Tuning a nanobody against the copper resistance protein CopC

The target is CopC from Hyphomicrobiales: MQRLLLIALAALTFTTAEATAHAHLKVSSPAAEATVPVAPTEVTITFTEALEGNLSRISIKDGAGTPVDGGDTHVVAGGDNKTLAVSVKGLAAGTYRVDWSAASVDTHKTTGSFQFTIKP

The starting binder is a 118-residue nanobody: QVQLVESGGGLVQAGGSLRLSCAASRSTFSLSLMGWYRQAPGKQRELVADIMSSGDPLYADSVKGRFTIARDNAKNTAYLQMNSLKPEDTAVYYCNAVTSGPSNEELWGQGTQVTVSS

Modelled complex:
């Protein structure tokens, strides 16, 4: 009887929610460091945590440092709120730098960068 | 070890201007993101503006067209130019930064009072 009650009490303490988690890049399209045959019309990044869309963004520049994204970063609707998307305009062959800033729903912020290349 | 040193707050009449500065105490750290949040009494802390090391800024809708954020990467310093100030801009302004690299450590300043009188 007492041993079962102690196990139940320990189980109750185990169910307390963990503290905050930071959003990390899980996967992107184009994939980080990929070479792709066709220019994308958007760039997406899926993170490990749900995001605050108005505190998160994707910034993309070409090899000359010229911004090429549409400035329209948003959380993809109808899912788990872990994916950012931004539109891109008529990208030529070349290498592009992606810089991202993500805020999890508890407002912890992370940043990162990667590149992708479009084949001629 | 790395601290954010804030300056530039104060009291100003509506329609006036202030410039906030925030500098990291050590030049050897790379900061991927620098910016300001603000908190008025009884309100939640909200983003004002931030700027990536690439120079890409983000502004809250309430400050667009009135505030300009900039940074000097060589000095690890960010600046917030606040023009056309309104009584609604009255708050404590907190500098915030994120370190580059795998840890992405988040740093906060102690806060600077901005008071806009009508």
């Amino acid at each position: 009887m007492q041993r079962l009650l102690l196990i139940a009490l320990a189980a109750l303490t185990f169910t307390t929610a963990e503290a905050t988690a930071h959003a990390h890049l899980k996967v992107s399209s184009p994939a980080a460091e990929a070479t792709v045959p066709v220019a994308p019309t958007e760039v997406t990044i899926t993170f490990t945590e749900a995001l605050e869309g108005n505190l998160s963004r994707i910034s993309i520049k070409d090899g000359a440092g010229t911004p090429v994204d549409g400035g329209d970063t948003h959380v993809v609707a109808g899912g788990d709120n872990k994916t950012l998307a931004v539109s891109v305009k008529g990208l030529a062959a070349g290498t592009y730098r992606v810089d991202w800033s993500a805020a999890s729903v508890d407002t912890h912020k992370t940043t990162g960068s990667f590149q992708f290349t479009i084949k001629p | 070890q790395v601290q954010l040193v804030e300056s530039g707050g104060g009291l100003v009449q509506a329609g006036g201007s202030l410039r906030l500065s925030c500098a990291a105490s050590r030049s050897t750290f790379s900061l991927s993101l620098m910016g300001w949040y603000r908190q008025a009494p009884g309100k939640q802390r909200e983003l004002v503006a931030d700027i990536m090391s690439s120079g890409d800024p983000l502004y809250a809708d309430s400050v667009k067209g009135r505030f300009t954020i900039a940074r000097d990467n060589a000095k690890n310093t960010a600046y917030l130019q606040m023009n056309s100030l309104k009584p609604e801009d009255t708050a404590v302004y907190y500098c915030n930064a994120v370190t580059s690299g795998p840890s992405n450590e988040e740093l906060w300043g102690q806060g600077t009072q901005v008071t806009v009188s009508s």

The site lies mostly on the target's beta strands. On one side, target R57 forms salt bridges with D50 and D56 of the binder's CDR2 loop and lies against binder M52 and L58. On the other, target K109 hydrogen-bonds to binder Y37 and N96, while target T111 meets CDR1 and CDR3. Numbering runs sequentially along each chain, not by an antibody scheme.

All structures and outcomes here are computed, not measured. Each design is built on the best one so far, called the reference.

Problem: What do L33I in CDR1 and D50T in CDR2 do to the starting nanobody?

Solution: They are predicted to impair binding severely. Binder L33 rests against target K109 and T111, and D50 pairs with target R57. Neutral threonine cannot keep that salt bridge, a plausible cost, though the model finds no reliable placement for this design.

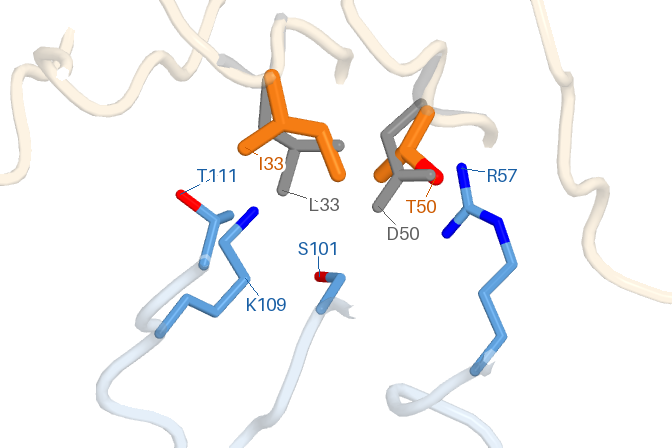
L33I and D50T laid onto the earlier pose, with old side chains gray, new ones orange, and target R57, K109 and T111 blue. In every panel, a dashed line is a polar contact in that particular model; only those that persist from model to model count as bonds in the text.

Problem: How do I51M and L58Y, both in CDR2, fare?

Solution: The design is far less likely to bind, by the model. Binder I51 only grazes target R57, whereas L58 sits against it. A bulky tyrosine may crowd the arginine, but the new pose is too uncertain to tell.

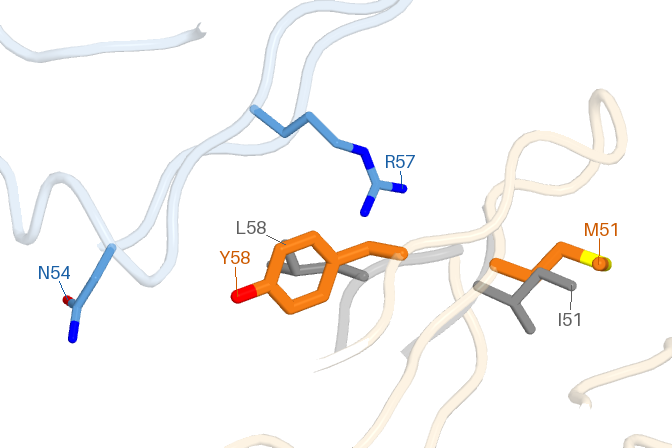
L58Y and I51M near target N54 and R57.

Problem: What about L33I, L58V and E106T, one in each CDR?

Solution: The modelled interface deteriorates sharply. Binder I33 and V58 keep their predecessors' partners, and position 106 remains marginal. Elsewhere, target K109 loses its hydrogen bonds to binder Y37 and N96 and its packing against Y37. That may explain the drop, though no single mutation can be blamed.

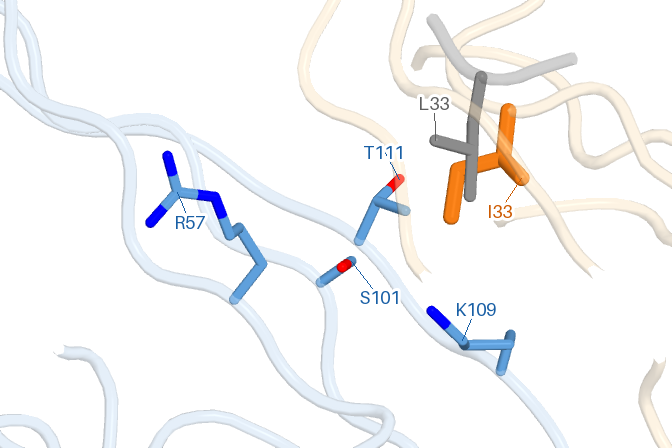
L33I among target R57, S101, K109 and T111.

Problem: What follows from I51V in CDR2 with N96D and T99D in CDR3?

Solution: The combination is computed to be unfavorable. Binder D96 turns a hydrogen bond with target K109 into a salt bridge, V51 still grazes target R57, and position 99 loses a faint touch on target T111. Binder V98 and E106 even gain contacts, so the contacts do not explain the result.

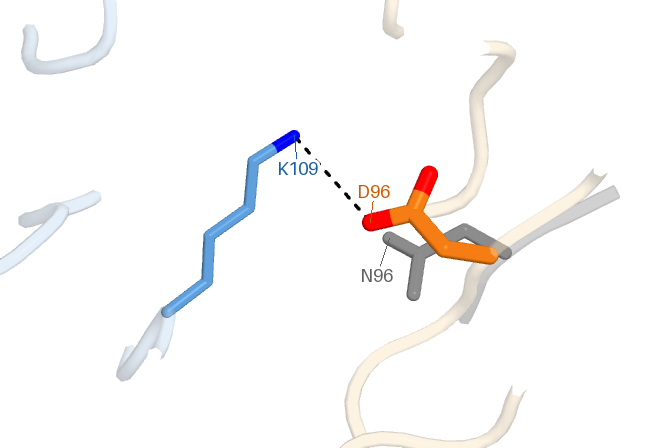
N96D beside target K109.

Problem: How does CDR2 respond to I51Q and S54N?

Solution: The pair is predicted to improve binding and becomes the reference. Binder S54 offers only a backbone hydrogen bond to target K61. Asparagine keeps it, adds hydrogen bonds to target S59 and D99, and nestles against K61 and D99. Its amide can both donate and accept hydrogen bonds, which probably suits this polar patch. Binder Q51 hardly meets the target, but its share is not isolated.

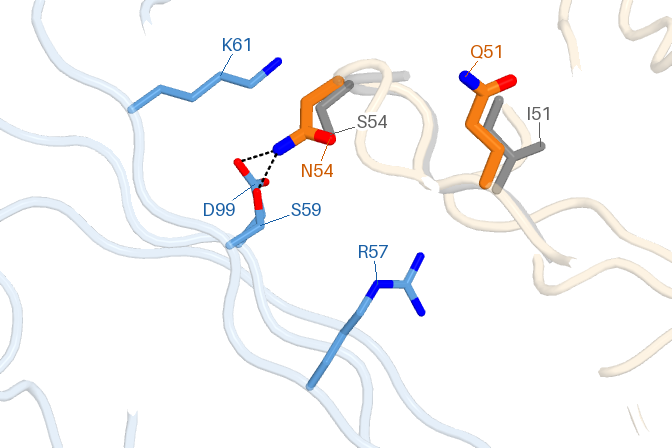
S54N and I51Q with target R57, S59, K61 and D99.

Problem: What happens with L33R in CDR1 and D56L in CDR2?

Solution: They are predicted to be very harmful, and no dependable pose emerges. Leucine cannot reproduce binder D56's salt bridge to target R57 or its side-chain hydrogen bond to S59. Arginine also puts a positive charge where binder L33 brushes target R57 and K109, which could repel it.

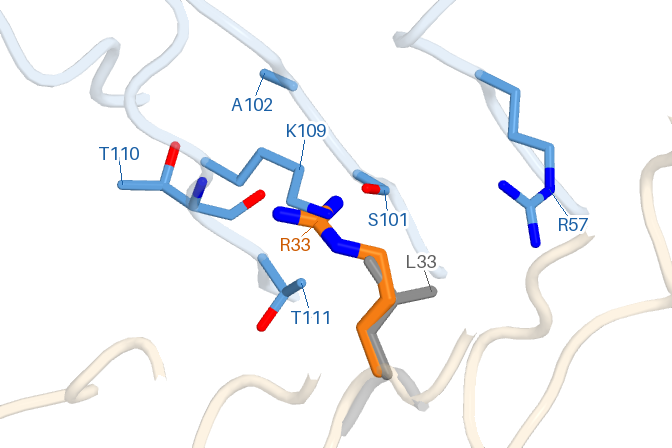
L33R laid onto the earlier pose, near target R57, S101, K109 and T111.

Problem: Where do M52L, D56S and N104S lead?

Solution: By the model, binding becomes much less likely. In the reference, binder M52 spreads across target R57, S59 and D99 through S101, D56 pairs with R57, and N104 hydrogen-bonds to T111. The serines remove a charge and shorten the reach, but without a trustworthy pose the cause stays open.

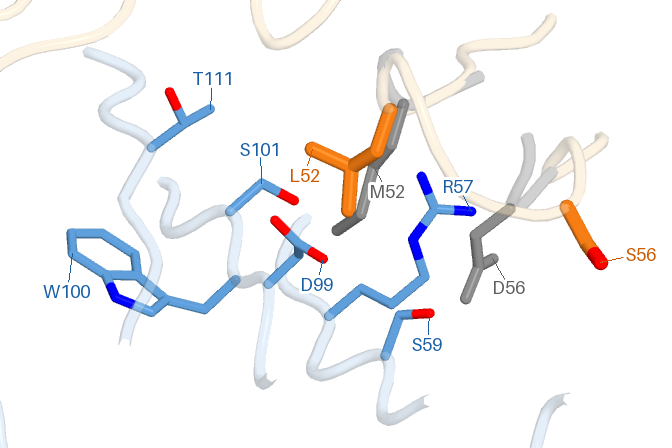
M52L and D56S with target R57, S59, D99, W100 and S101.

Problem: What is the effect of L58I in CDR2 and T99G in CDR3?

Solution: It is computed to be strongly unfavorable, leaving the placement unresolved. Isoleucine branches closer to the backbone than leucine and may fit target R57 less well. Binder T99 scarcely reaches target T111, though glycine could loosen its loop.

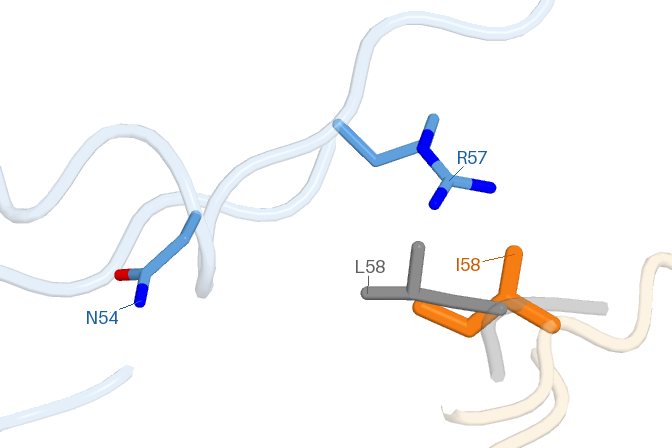
L58I beside target N54 and R57.

Problem: What comes of D50S together with two CDR3 aromatics, N96F and V98F?

Solution: The modelled interface deteriorates greatly, and the nanobody docks differently. Position 50 loses its salt bridge to target R57, and position 96 its hydrogen bond to K109. Both phenylalanines now lie against target L55, with F98 also reaching S56 and R57. This packing apparently cannot replace the polar pairings.

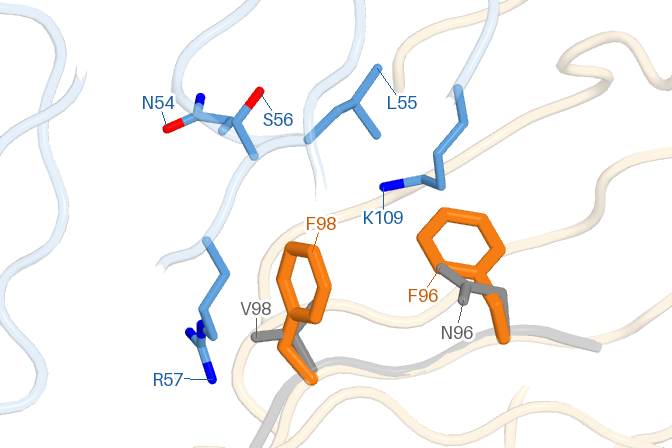
V98F and N96F, with the old binder laid onto the new pose, near target L55, S56, R57 and K109.

Problem: How does the CDR2 cluster N54L, D56G and P57L perform?

Solution: It is predicted to impair binding heavily, with no settled pose. Leucine lacks the amide that links binder N54 to target S59 and D99, and glycine lacks the charge that pairs with R57. Binder P57 makes little contact but may help shape the loop.

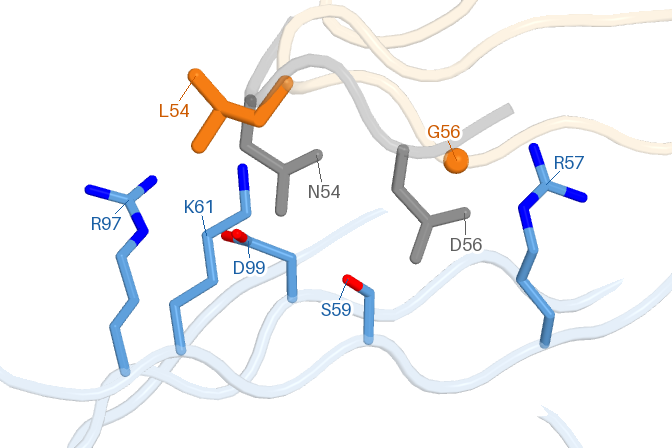
N54L and D56G with target R57, S59, K61 and D99.

Problem: What about N54S in CDR2 with P102A and N104Q in CDR3?

Solution: The model rates this design far less likely to bind and cannot place it reliably. Returning to serine probably gives up the side-chain bonds to target S59 and D99. Binder P102 has no lasting contact but may stiffen the loop that carries position 104 to target T111. The three effects cannot be separated.

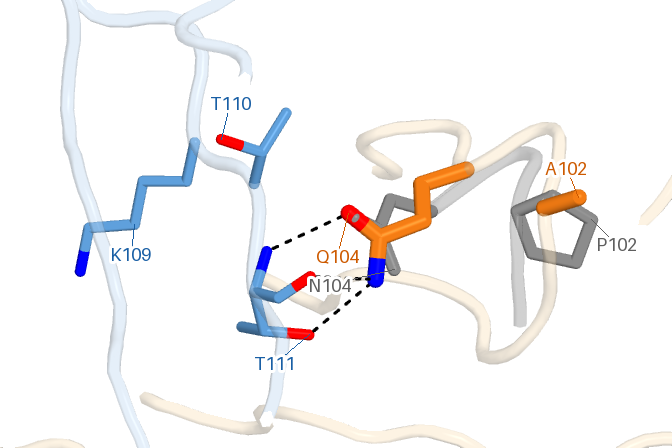
N104Q and P102A near target K109, T110 and T111.

Problem: What if CDR2 takes two aromatics, D50W and D56Y?

Solution: The swap is computed to be highly unfavorable. Both acidic partners of target R57 disappear. Aromatic rings can stack on arginine, but no credible pose supports that here, and they may simply be too large.

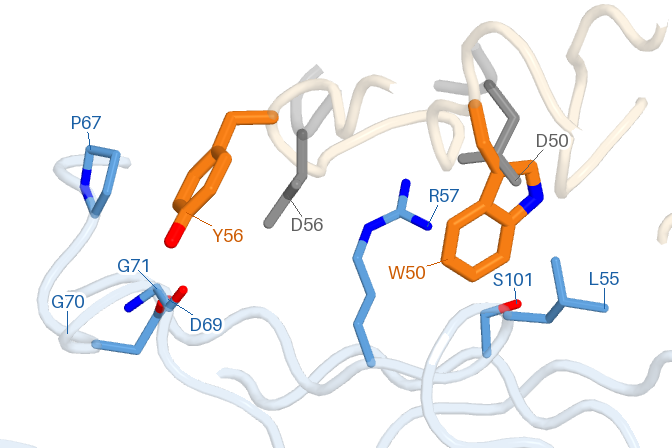
D56Y and D50W laid onto the earlier pose, near target L55, R57, D69 and S101.

Problem: How does CDR3 take T99V and N104L?

Solution: These mutations are predicted to be very harmful. Binder N104 hydrogen-bonds to both the backbone and side chain of target T111, which leucine's side chain cannot do. That seems a likelier cost than changing the peripheral T99, although the new pose is uncertain.

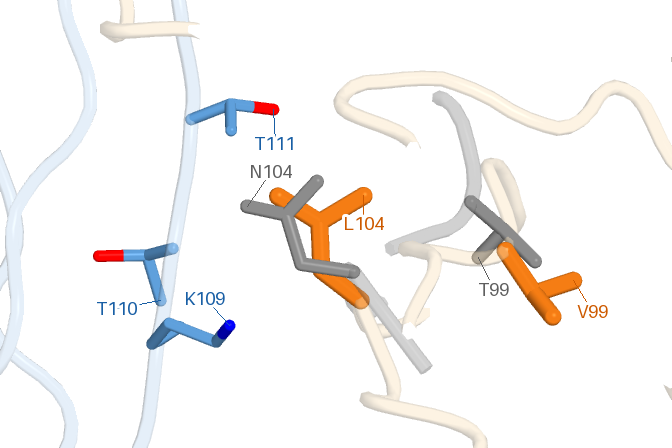
N104L and T99V laid onto the earlier pose, beside target K109, T110 and T111.

Problem: What results from P57Y and L58P, which move a CDR2 proline one place along?

Solution: Predicted binding is badly impaired, and no clear pose forms. Proline may both distort the backbone and remove binder L58's support for target R57, while tyrosine adds bulk at a position that only skims that arginine.

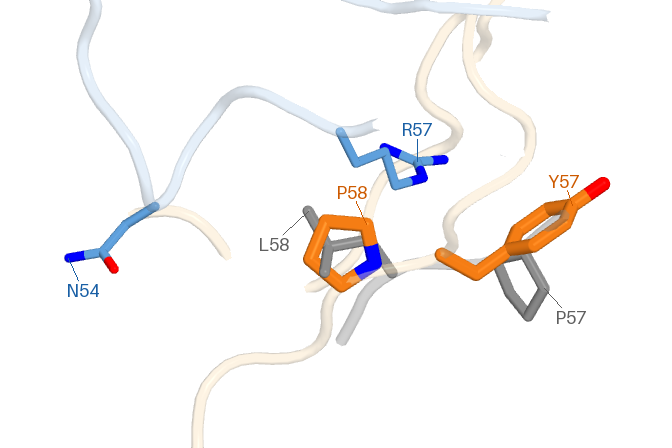
L58P and P57Y laid onto the earlier pose, near target N54 and R57.

Problem: How do D50S and N54F in CDR2 compare with the reference?

Solution: They make binding much less likely, by the model. Serine cannot form binder D50's salt bridge to target R57, and a phenyl ring cannot replace N54's hydrogen bonds to target S59 and D99. With no firm pose, either loss could be responsible.

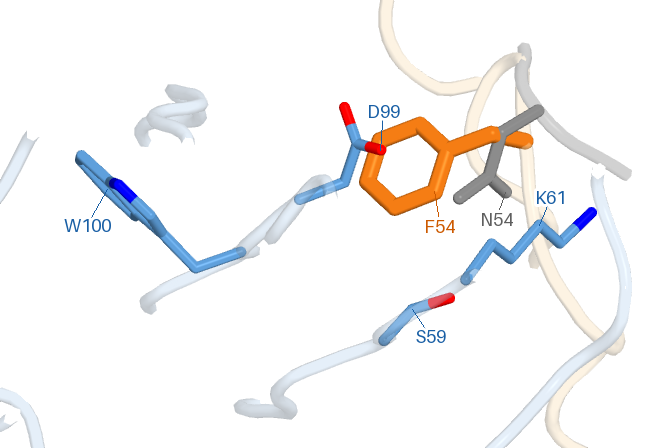
N54F laid onto the earlier pose, by target S59, K61, D99 and W100.

Problem: What do N96H and V98A do in CDR3?

Solution: The modelled interface deteriorates markedly as the pose shifts. Binder H96 only brushes target K109, and A98 loses valine's contact with K109 and T111. Binder Y37's hydrogen bond to K109 goes too. New contacts, including a salt bridge from binder D50 to K109, apparently do not compensate.

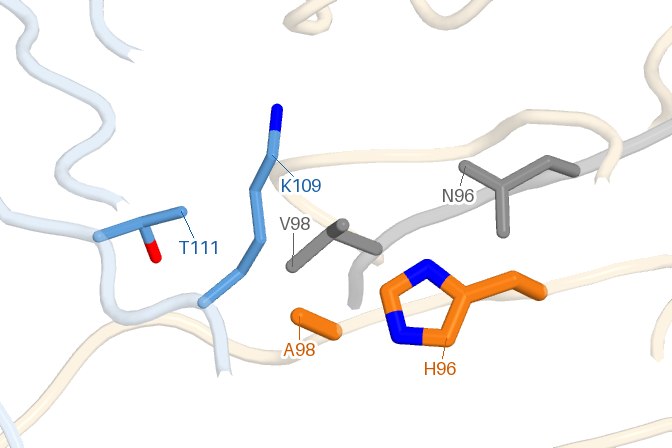
V98A and N96H with target K109 and T111.

Problem: What happens when D56E and V98L each add one carbon?

Solution: The pair is computed to be strongly unfavorable. Binder E56 keeps the backbone hydrogen bond to target R57 but loses the salt bridge, and target S59 loses contacts with binder positions 52, 54 and 56. Binder L98 stays on target K109 while trading T111 for T110. Length may matter as well as charge at position 56.

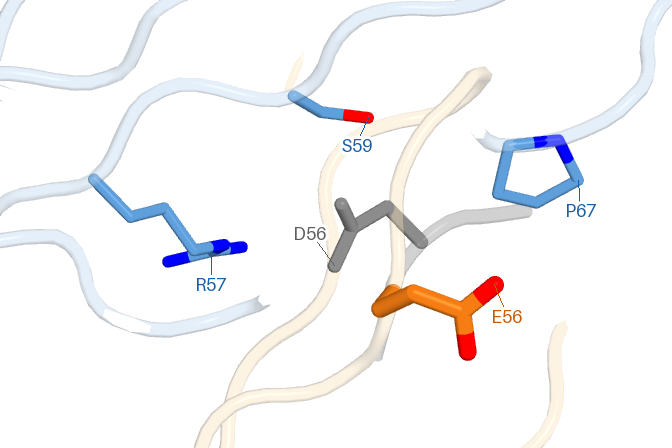
D56E near target R57, S59 and P67.

Problem: How do Q51I and M52L in CDR2 fare with N104Q in CDR3?

Solution: They are predicted to be helpful, and this design becomes the reference. The restored I51 still only grazes target R57. Binder L52 covers less than methionine, just target R57 and D99. Q104 keeps the hydrogen bonds to target T111 and leans on it instead of T110. Binder L33 also gains packing on T111, while V98 loses its packing on K109.

A closer fit around T111 may contribute, but no mutation is isolated. M52L and N104Q each appear in an earlier, much poorer design, so a combination's outcome need not apply to each member.

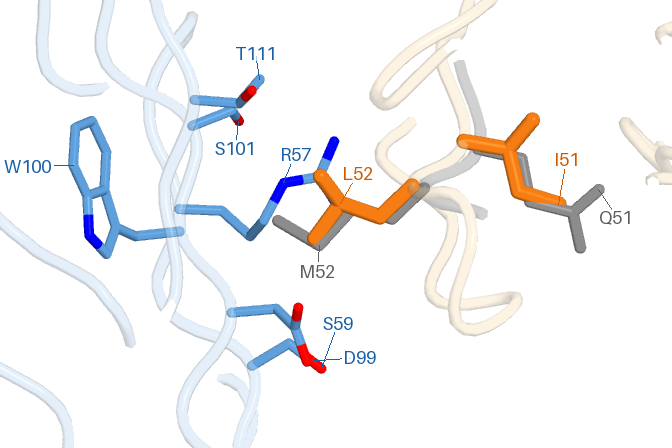
M52L and Q51I with target R57, S59, D99, W100 and S101.

Problem: What follows from two isomer swaps in CDR2, L52I and L58I?

Solution: They are predicted to impair binding greatly. Both isoleucines still meet target R57, but position 52 loses target D99 and position 58 loses target L55. Binder L33 also slips off target K109. Side-chain shape seems to matter even when size is unchanged.

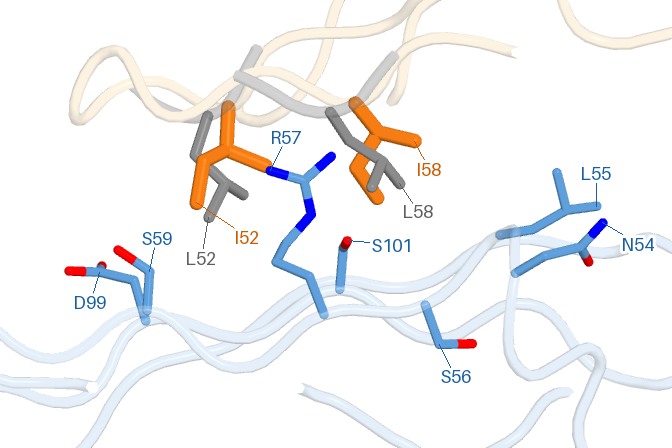
L52I and L58I among target L55, R57, S59 and D99.

The best design overall carries M52L, S54N and N104Q. It has a confidently modelled interface and is predicted to be far more likely to bind than the start.

Its sequence is: QVQLVESGGGLVQAGGSLRLSCAASRSTFSLSLMGWYRQAPGKQRELVADILSNGDPLYADSVKGRFTIARDNAKNTAYLQMNSLKPEDTAVYYCNAVTSGPSQEELWGQGTQVTVSS

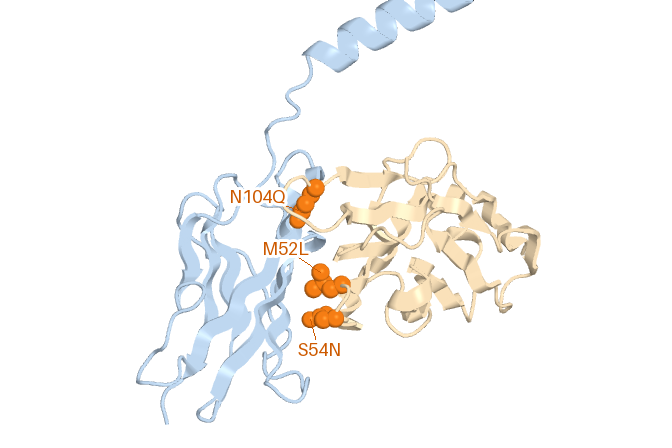
The final complex, with the target pale blue, the binder pale orange and side chains that differ from the start as orange spheres.

The predictions favor a binder that surrounds target R57 with aspartates at 50 and 56 and leucines at 52 and 58. They favor asparagine at 54 for target S59, K61 and D99, and binder Y37 and N96 as hydrogen-bond partners for target K109. Around target T111, they favor an amide at 104, supported by binder S32, L33 and V98.

They disfavor combinations that remove or lengthen those aspartates, replace hydrogen-bonding side chains with hydrophobic ones, or reshape L33, L58 or V98. Because every design changes several residues at once, these preferences are inferred from patterns across designs.